The target is a DUF2087 domain-containing protein from Micrococcales: MSSSAPSEPADWRPLVAALANADTRRVFAEVELGRPLDEVGAGLSPSRRQRALDAATRAGLITIEEGTASIAVDRFTRALRNAPARPPRTGVDRFLDAEGRIDRYPSSAADRAELFRHIAGTVLAPGEVVDEARLGERLQRFGDDTAALRRHLVDSGLVGRTASGSSYSRTDAE

The starting design is an 82-residue minibinder: MTIDEILENEELRERVVDVFAQILYEGKYLEPLGISNEDFFRLLEIFNRYMSTDDPEEKIRLLREAMEELLEVAGVPVSALL

In silico complex, binder last:
Amino acid sequence: MSSSAPSEPADWRPLVAALANADTRRVFAEVELGRPLDEVGAGLSPSRRQRALDAATRAGLITIEEGTASIAVDRFTRALRNAPARPPRTGVDRFLDAEGRIDRYPSSAADRAELFRHIAGTVLAPGEVVDEARLGERLQRFGDDTAALRRHLVDSGLVGRTASGSSYSRTDAE
Amino acid sequence: MTIDEILENEELRERVVDVFAQILYEGKYLEPLGISNEDFFRLLEIFNRYMSTDDPEEKIRLLREAMEELLEVAGVPVSALL
Repeated sequence: MSSSAPSEPADWRPLVAALANADTRRVFAEVELGRPLDEVGAGLSPSRRQRALDAATRAGLITIEEGTASIAVDRFTRALRNAPARPPRTGVDRFLDAEGRIDRYPSSAADRAELFRHIAGTVLAPGEVVDEARLGERLQRFGDDTAALRRHLVDSGLVGRTASGSSYSRTDAE
Repeated sequence: MTIDEILENEELRERVVDVFAQILYEGKYLEPLGISNEDFFRLLEIFNRYMSTDDPEEKIRLLREAMEELLEVAGVPVSALL
């Protein structure tokens, strides 16, 4: 049993990482087909074979015991059970869908302020000045009613209109 | 210990390879170092090329590239993990 025996790793990333390598995929497939360990990876150089076997065992794809290689099926089940169905929603992500559009409007003033700070920081760089049409184009990624979003940003004190009244910049970047 | 010093020593090179294998295939250090999914896959791309070549000069170049990338994404030199 390798020192990487998976007493805990439920992370799916090591499994994908190992299978992203062609030599390791070959090793995995040949073990599944029931090939004797000494025939697994026979077409690879000794160095590449050793590294592929090492990657497969560390990731928990295979187990080698007393010269016999077998697929570590339980490793896949554990990765599925511990993988989130989607990333945890934190901060402003609670109010955005997978495309980054406003999915749910925050009910609290604190949450709304946080959302609008995120939007202002996304659509305007510090010191940047853009006209209304350009700002509207950038705001469209968050929703169709860009005029309402712009009005919210101005009313919140996060975006200011220039003296000419036709351009916008961040007021919180200073 | 510098990257050049590590690359000049075969035993240290093998220990570096072991560190990358721990990160990529065992998930070690991912949470403590705050390695994002994008950064993880950037490290993996370099290391996959390392694993797929038998050219000694290319192996050295790729190992240097991997060590430099780890410092950039994690802010920690690989020597701290040896």

The site is mostly helical. Target alanines A17, A18, A55 and A59 form a low, nonpolar patch, with W12 and R13 toward one side and R48, R51 and R58 along a strongly basic helix. The binder covers this surface mainly with helices 2 and 3, laying Y25, F40 and L44 against the patch and pairing acidic side chains with the arginines. The structures are predictions, and every effect on binding comes from a computational assessment of the interface rather than an experiment.

## Round 1: L71->R

Binder L71, in helix 4, has no persistent contact with the target. Replacing it with arginine leaves computed binding about where it was. R71 finds no steady partner either, which probably explains the indifference, although binder N48 now rests against target N21. The starting design remains the parent sequence, the best so far and the basis for the next substitution.

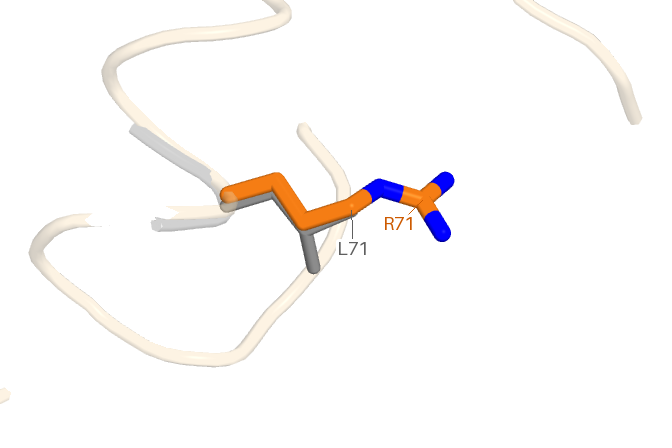
L71->R, with the old side chain gray and the new one orange; target residues, blue in close-ups, are too distant to appear here. Throughout, dashed lines are the polar contacts of just the one model drawn; the discussion ignores those that don't recur across predictions.

## Round 2: N37->D

In binder helix 3, N37 hydrogen-bonds to target R13. Aspartate here is computed to be roughly neutral, and the parent sequence keeps N37. D37 lies against R13 and forms a salt bridge with it, while binder Y25 gains contact with target R58. The ion pair may simply be worth no more than the hydrogen bond once the cost of desolvating it is paid.

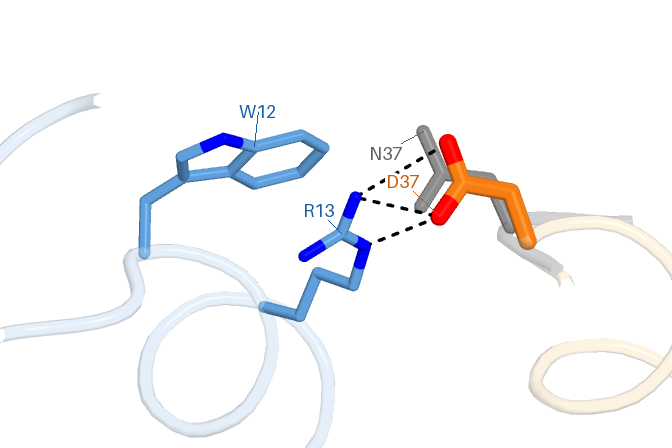
N37->D beside target W12 and R13.

## Round 3: Y25->I

Binder Y25, in helix 2, covers target A17, A18 and A55, and its backbone hydrogen-bonds to that of A59. With isoleucine, computed binding goes down sharply, and the substitution is dropped. The binder can no longer be placed reliably, so there are no new contacts to read. A short, beta-branched side chain probably cannot span the alanine patch as the ring does, and it is less comfortable in a helix.

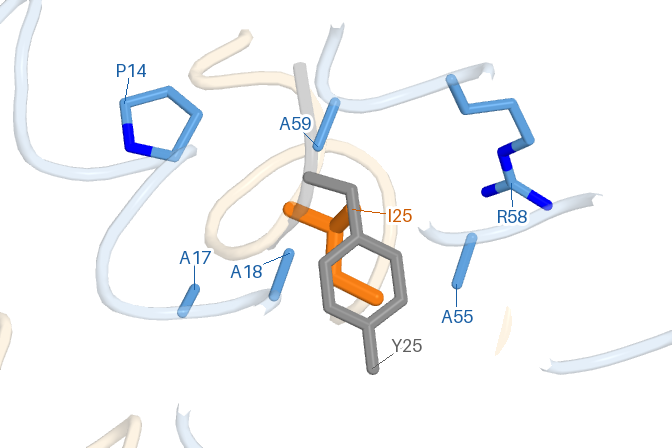
Y25->I among target P14, A17, A18, A55, R58 and A59.

## Round 4: A21->H

A turn earlier in helix 2, binder A21 sits against target R58. The histidine variant is far less likely to bind, by the model, so alanine stays. H21 still touches R58, but distant contacts change: binder M51, T53 and D54 gain polar interactions with target R51, and binder K59 loses its hydrogen bond to target S47. These changes alone do not explain so large a loss; the ring may be too bulky for the space and shift the binder.

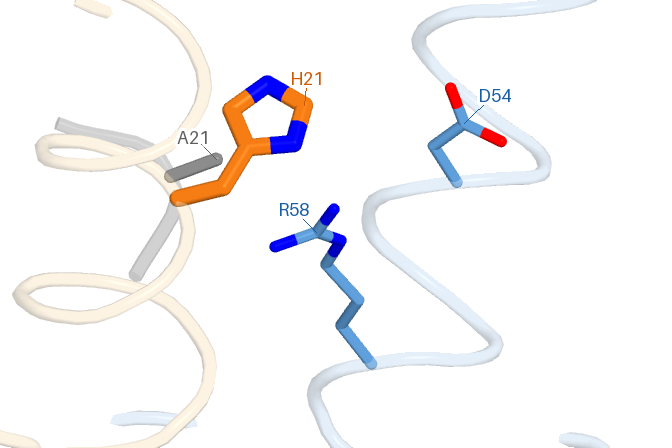
A21->H next to target D54 and R58.

## Round 5: Y25->A

This substitution trims binder Y25, the ring over target A17, A18 and A55, to a methyl group. It is computed to be strongly unfavorable and is not kept. No dependable binding geometry emerges. Since the target's alanines project so little, the binder presumably has to supply the bulk that closes the interface.

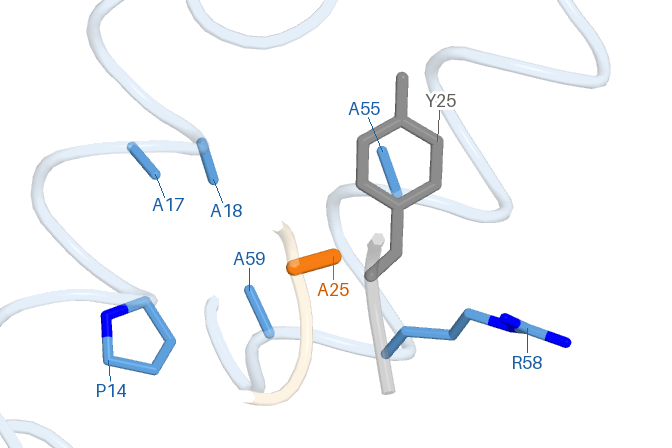
Y25->A with target P14, A17, A18, A55, R58 and A59.

## Round 6: L30->W and N48->L

Binder L30, in a loop, grazes target D11 and R13, while N48 in helix 3 just reaches target A17, A20 and N21. With tryptophan and leucine in their places, computed binding falls steeply, and the parent sequence stands. The model cannot settle on a placement for this variant. Either the added bulk or the loss of a polar amide could be responsible, and the pair does not separate them.

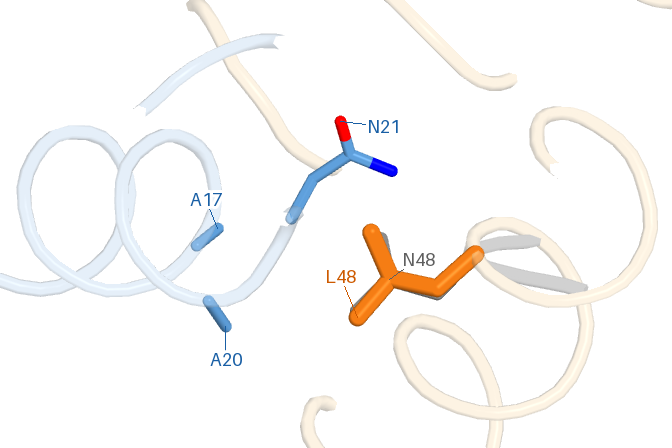
N48->L near target A17, A20 and N21, with the variant superimposed on the earlier design's pose.

## Round 7: S52->D and P77->S

Binder S52, at the end of helix 3, brushes target N21 and R48; P77 lies in a loop without lasting target contact. Together the substitutions make computed binding go up, and both enter the parent sequence.

D52 hydrogen-bonds to target N21, despite the like charge of target D23 nearby, while S77 stays off the interface. Binder M51 now touches target N21, Y25 touches R58, and T53 makes a backbone hydrogen bond to R51, though binder K59 lets go of target S47. Aspartate is the likelier contributor, perhaps by anchoring the helix end, but neither substitution is tested alone.

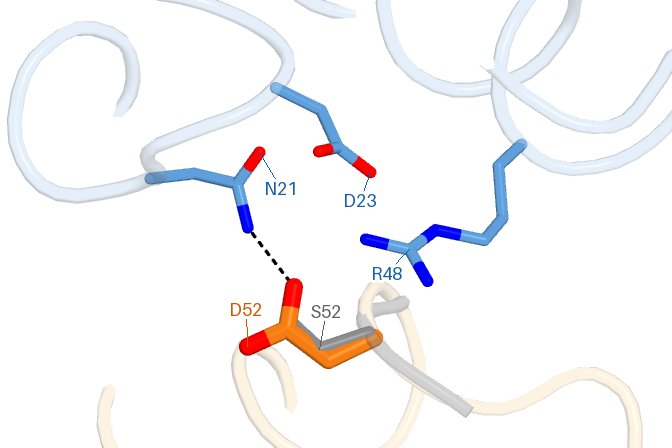
S52->D with target N21, D23 and R48.

## Round 8: K59->E

In the new parent sequence, K59 of helix 4 holds its positive charge close to target R51. Reversing that charge is computed to be favorable, and glutamate is carried forward. E59 forms a salt bridge with R51, binder D54 gives up its own bridge to that arginine, and binder Y50 settles against it. Turning a repulsion into an attraction is the likely source of the gain.

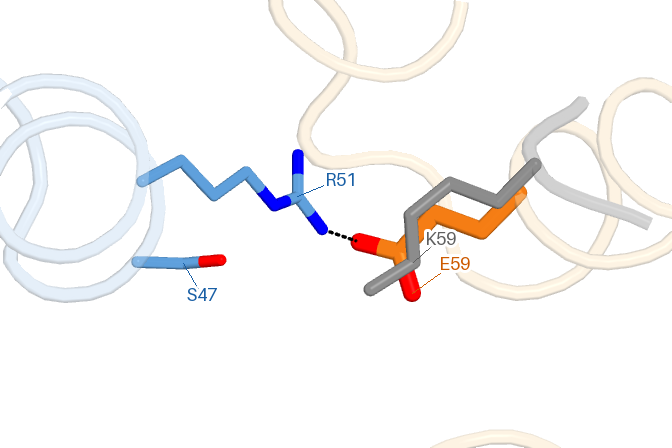
K59->E near target S47 and R51.

## Round 9: A21->S

Serine adds a hydroxyl to binder A21, which lies against target R58. Computed binding is essentially unchanged, and alanine is retained. S21 keeps the same contact. Taken with the histidine result, this suggests that small size matters more here than strict hydrophobicity.

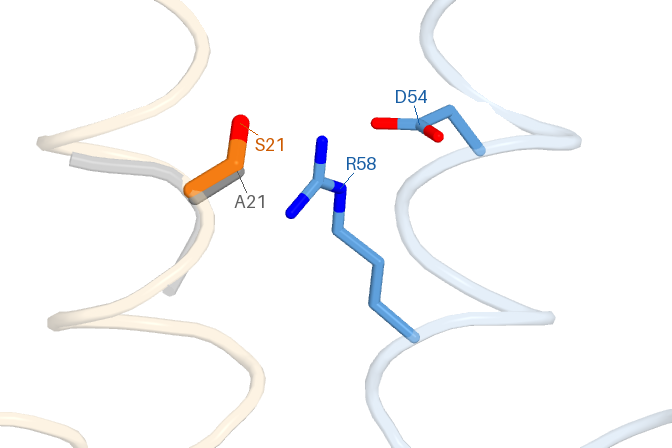
A21->S beside target D54 and R58.

## Round 10: E26->D and F40->Y

Binder E26, in helix 2, lies along target R58 and salt-bridges to it; F40, in helix 3, presses on target R13 and A17. The double variant is much less likely to bind, by the model, and is set aside.

D26 only skims target P14 and R58, Y40 keeps A17 but loses R13, and the backbone bond between binder Y25 and target A59 disappears. Aspartate may be too short for the salt bridge, or the added hydroxyl may displace the ring at position 40. Chemically similar residues can evidently differ in fit, though the blame cannot be divided here.

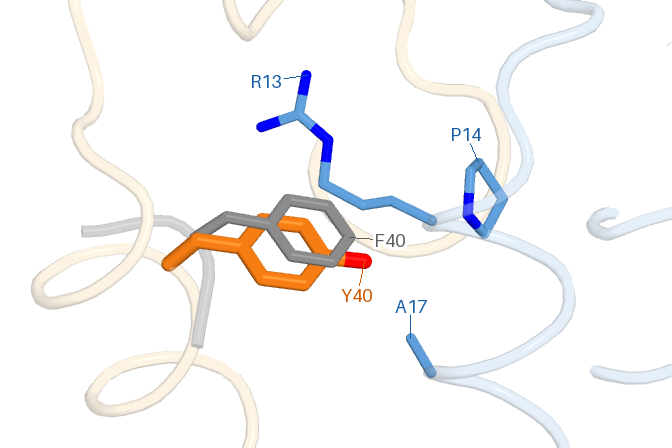
F40->Y with target R13, P14 and A17.

## Round 11: L24->I and E26->Y

Both positions are in binder helix 2, where L24 lightly contacts target R13, P14 and A17, and E26 pairs with target R58. Computed binding drops a long way, so neither substitution is kept. The predicted arrangement is too uncertain to yield contacts. Tyrosine cannot replace the charge of E26, and isoleucine's branching could disturb helix packing; either or both may matter.

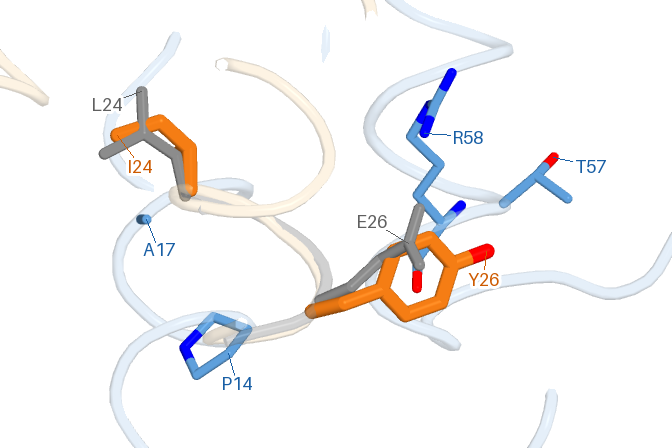
E26->Y and L24->I near target P14, A17, T57 and R58, with the variant superimposed on the earlier design's pose.

## Round 12: E72->R

Binder E72, in helix 4, has no regular partner on the target. The arginine variant is about as likely to bind, by the model, and the parent sequence is unchanged. R72 also stays clear of the interface, suggesting that charge counts mainly where it meets the target directly.

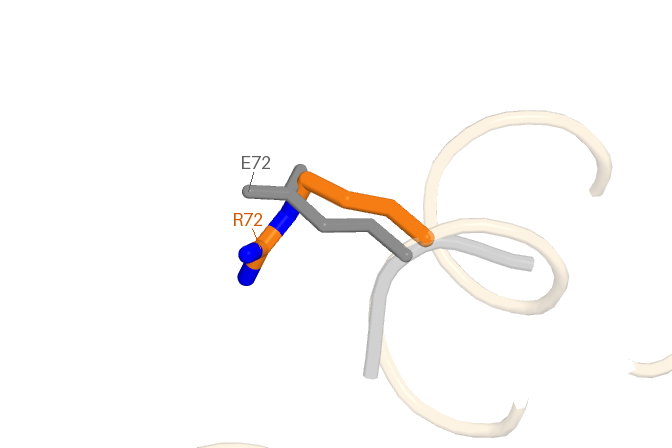
E72->R, with no target residue near enough to draw.

## Round 13: E26->S and E59->K

Binder E26 and E59 form salt bridges with target R58 and R51, respectively. Changing the first to serine and returning the second to lysine is computed to be highly unfavorable, and both glutamates stay. The variant has no trustworthy docked position. Round 8 suggests that lysine accounts for some of the loss, and removing the acid at 26 plausibly adds to it.

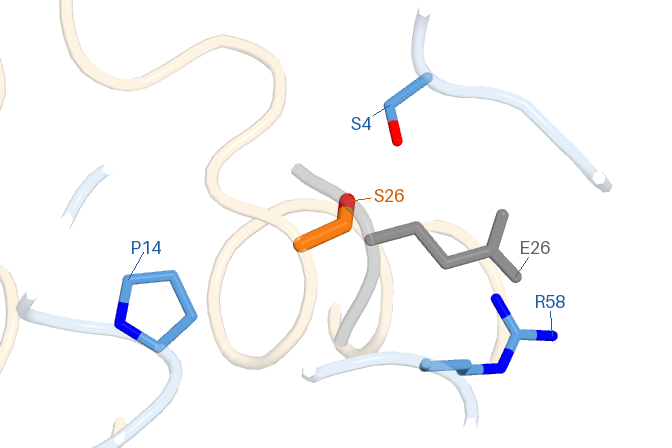
E26->S with target S4, P14 and R58.

## Round 14: I35->W

Binder I35, in the loop before helix 3, makes a backbone hydrogen bond to target R13. With tryptophan, computed binding goes down, and isoleucine is kept. W35 makes only glancing contact with R13, and the hydrogen bond is gone. The large ring probably moves the loop, which is how a side-chain substitution can cost a main-chain interaction.

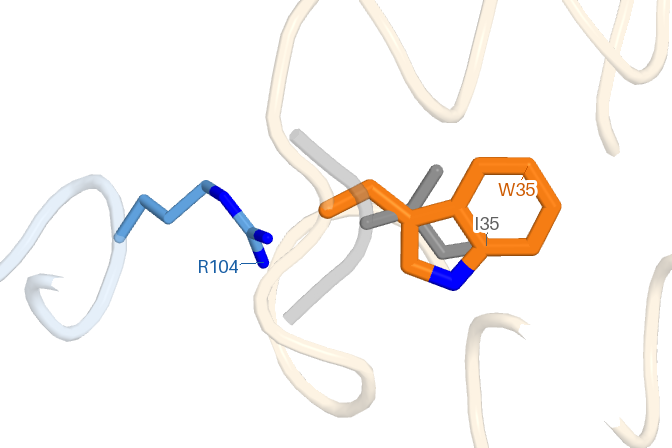
I35->W and target R104, with the old binder superimposed on the new pose.

## Round 15: Y25->L

In the parent sequence, binder Y25 touches target A17, A18, A55, R58 and A59, and has its backbone bond to A59. Leucine makes the design less likely to bind, by the model, and is not adopted. L25 still covers A17, A18, A55 and R58 but loses its hold on A59. It seems to fill part of the ring's space, and costs less than isoleucine or alanine, although those were tested in an earlier parent sequence.

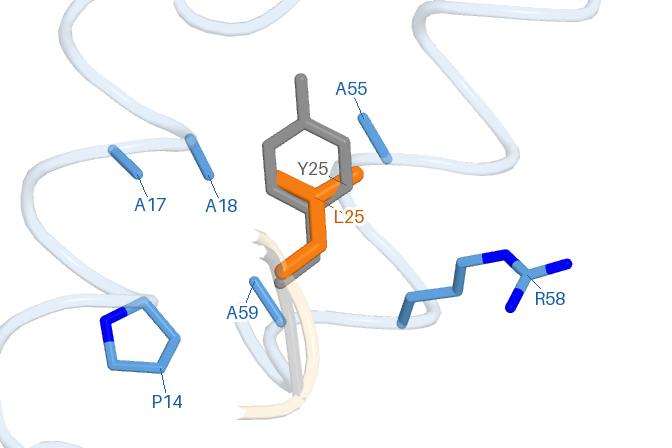
Y25->L among target P14, A17, A18, A55, R58 and A59, with the old binder superimposed on the new pose.

## The resulting design

The best design carries S52->D, K59->E and P77->S, and its computed binding is far above that of the start, with a confidently predicted interface: MTIDEILENEELRERVVDVFAQILYEGKYLEPLGISNEDFFRLLEIFNRYMDTDDPEEEIRLLREAMEELLEVAGVSVSALL

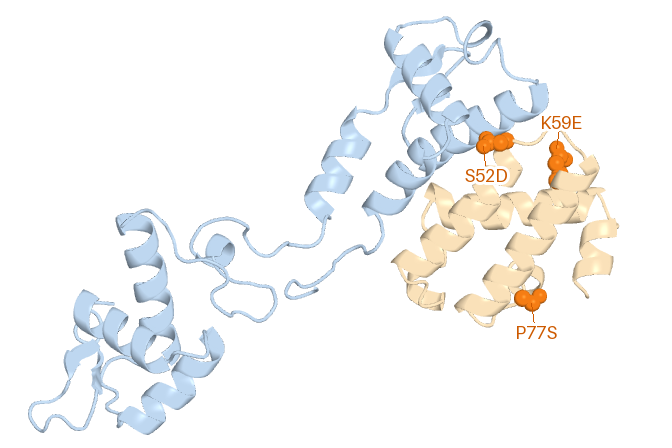
The whole final complex, with the target pale blue, the binder pale orange and side chains that differ from the start as orange spheres.

## What this target wants

The predictions favor a nonpolar center bordered by acids. At binder position 25, tyrosine covers the target's alanine patch better than any smaller residue tried. Binder F40 and L44 add packing on target A17, and F41 on W12, though none is tested alone. Position 21 is best kept small, as alanine or serine.

Around that center, the modelled interface pairs binder D18 and E26 with target R58, and E59 with R51, the charge preference with the most direct support. Binder Y50, M51 and T53 also hold R51, while D52 and D54 hydrogen-bond to target N21 and S45, and I35 and N37 to R13.

The predictions argue against shrinking binder Y25, placing a bulky ring at 21 or 35, or putting a positive charge at 59. Every variant lacking E26 also fares badly, though always with a second substitution. The changes at 71 and 72, away from the target, make little computed difference.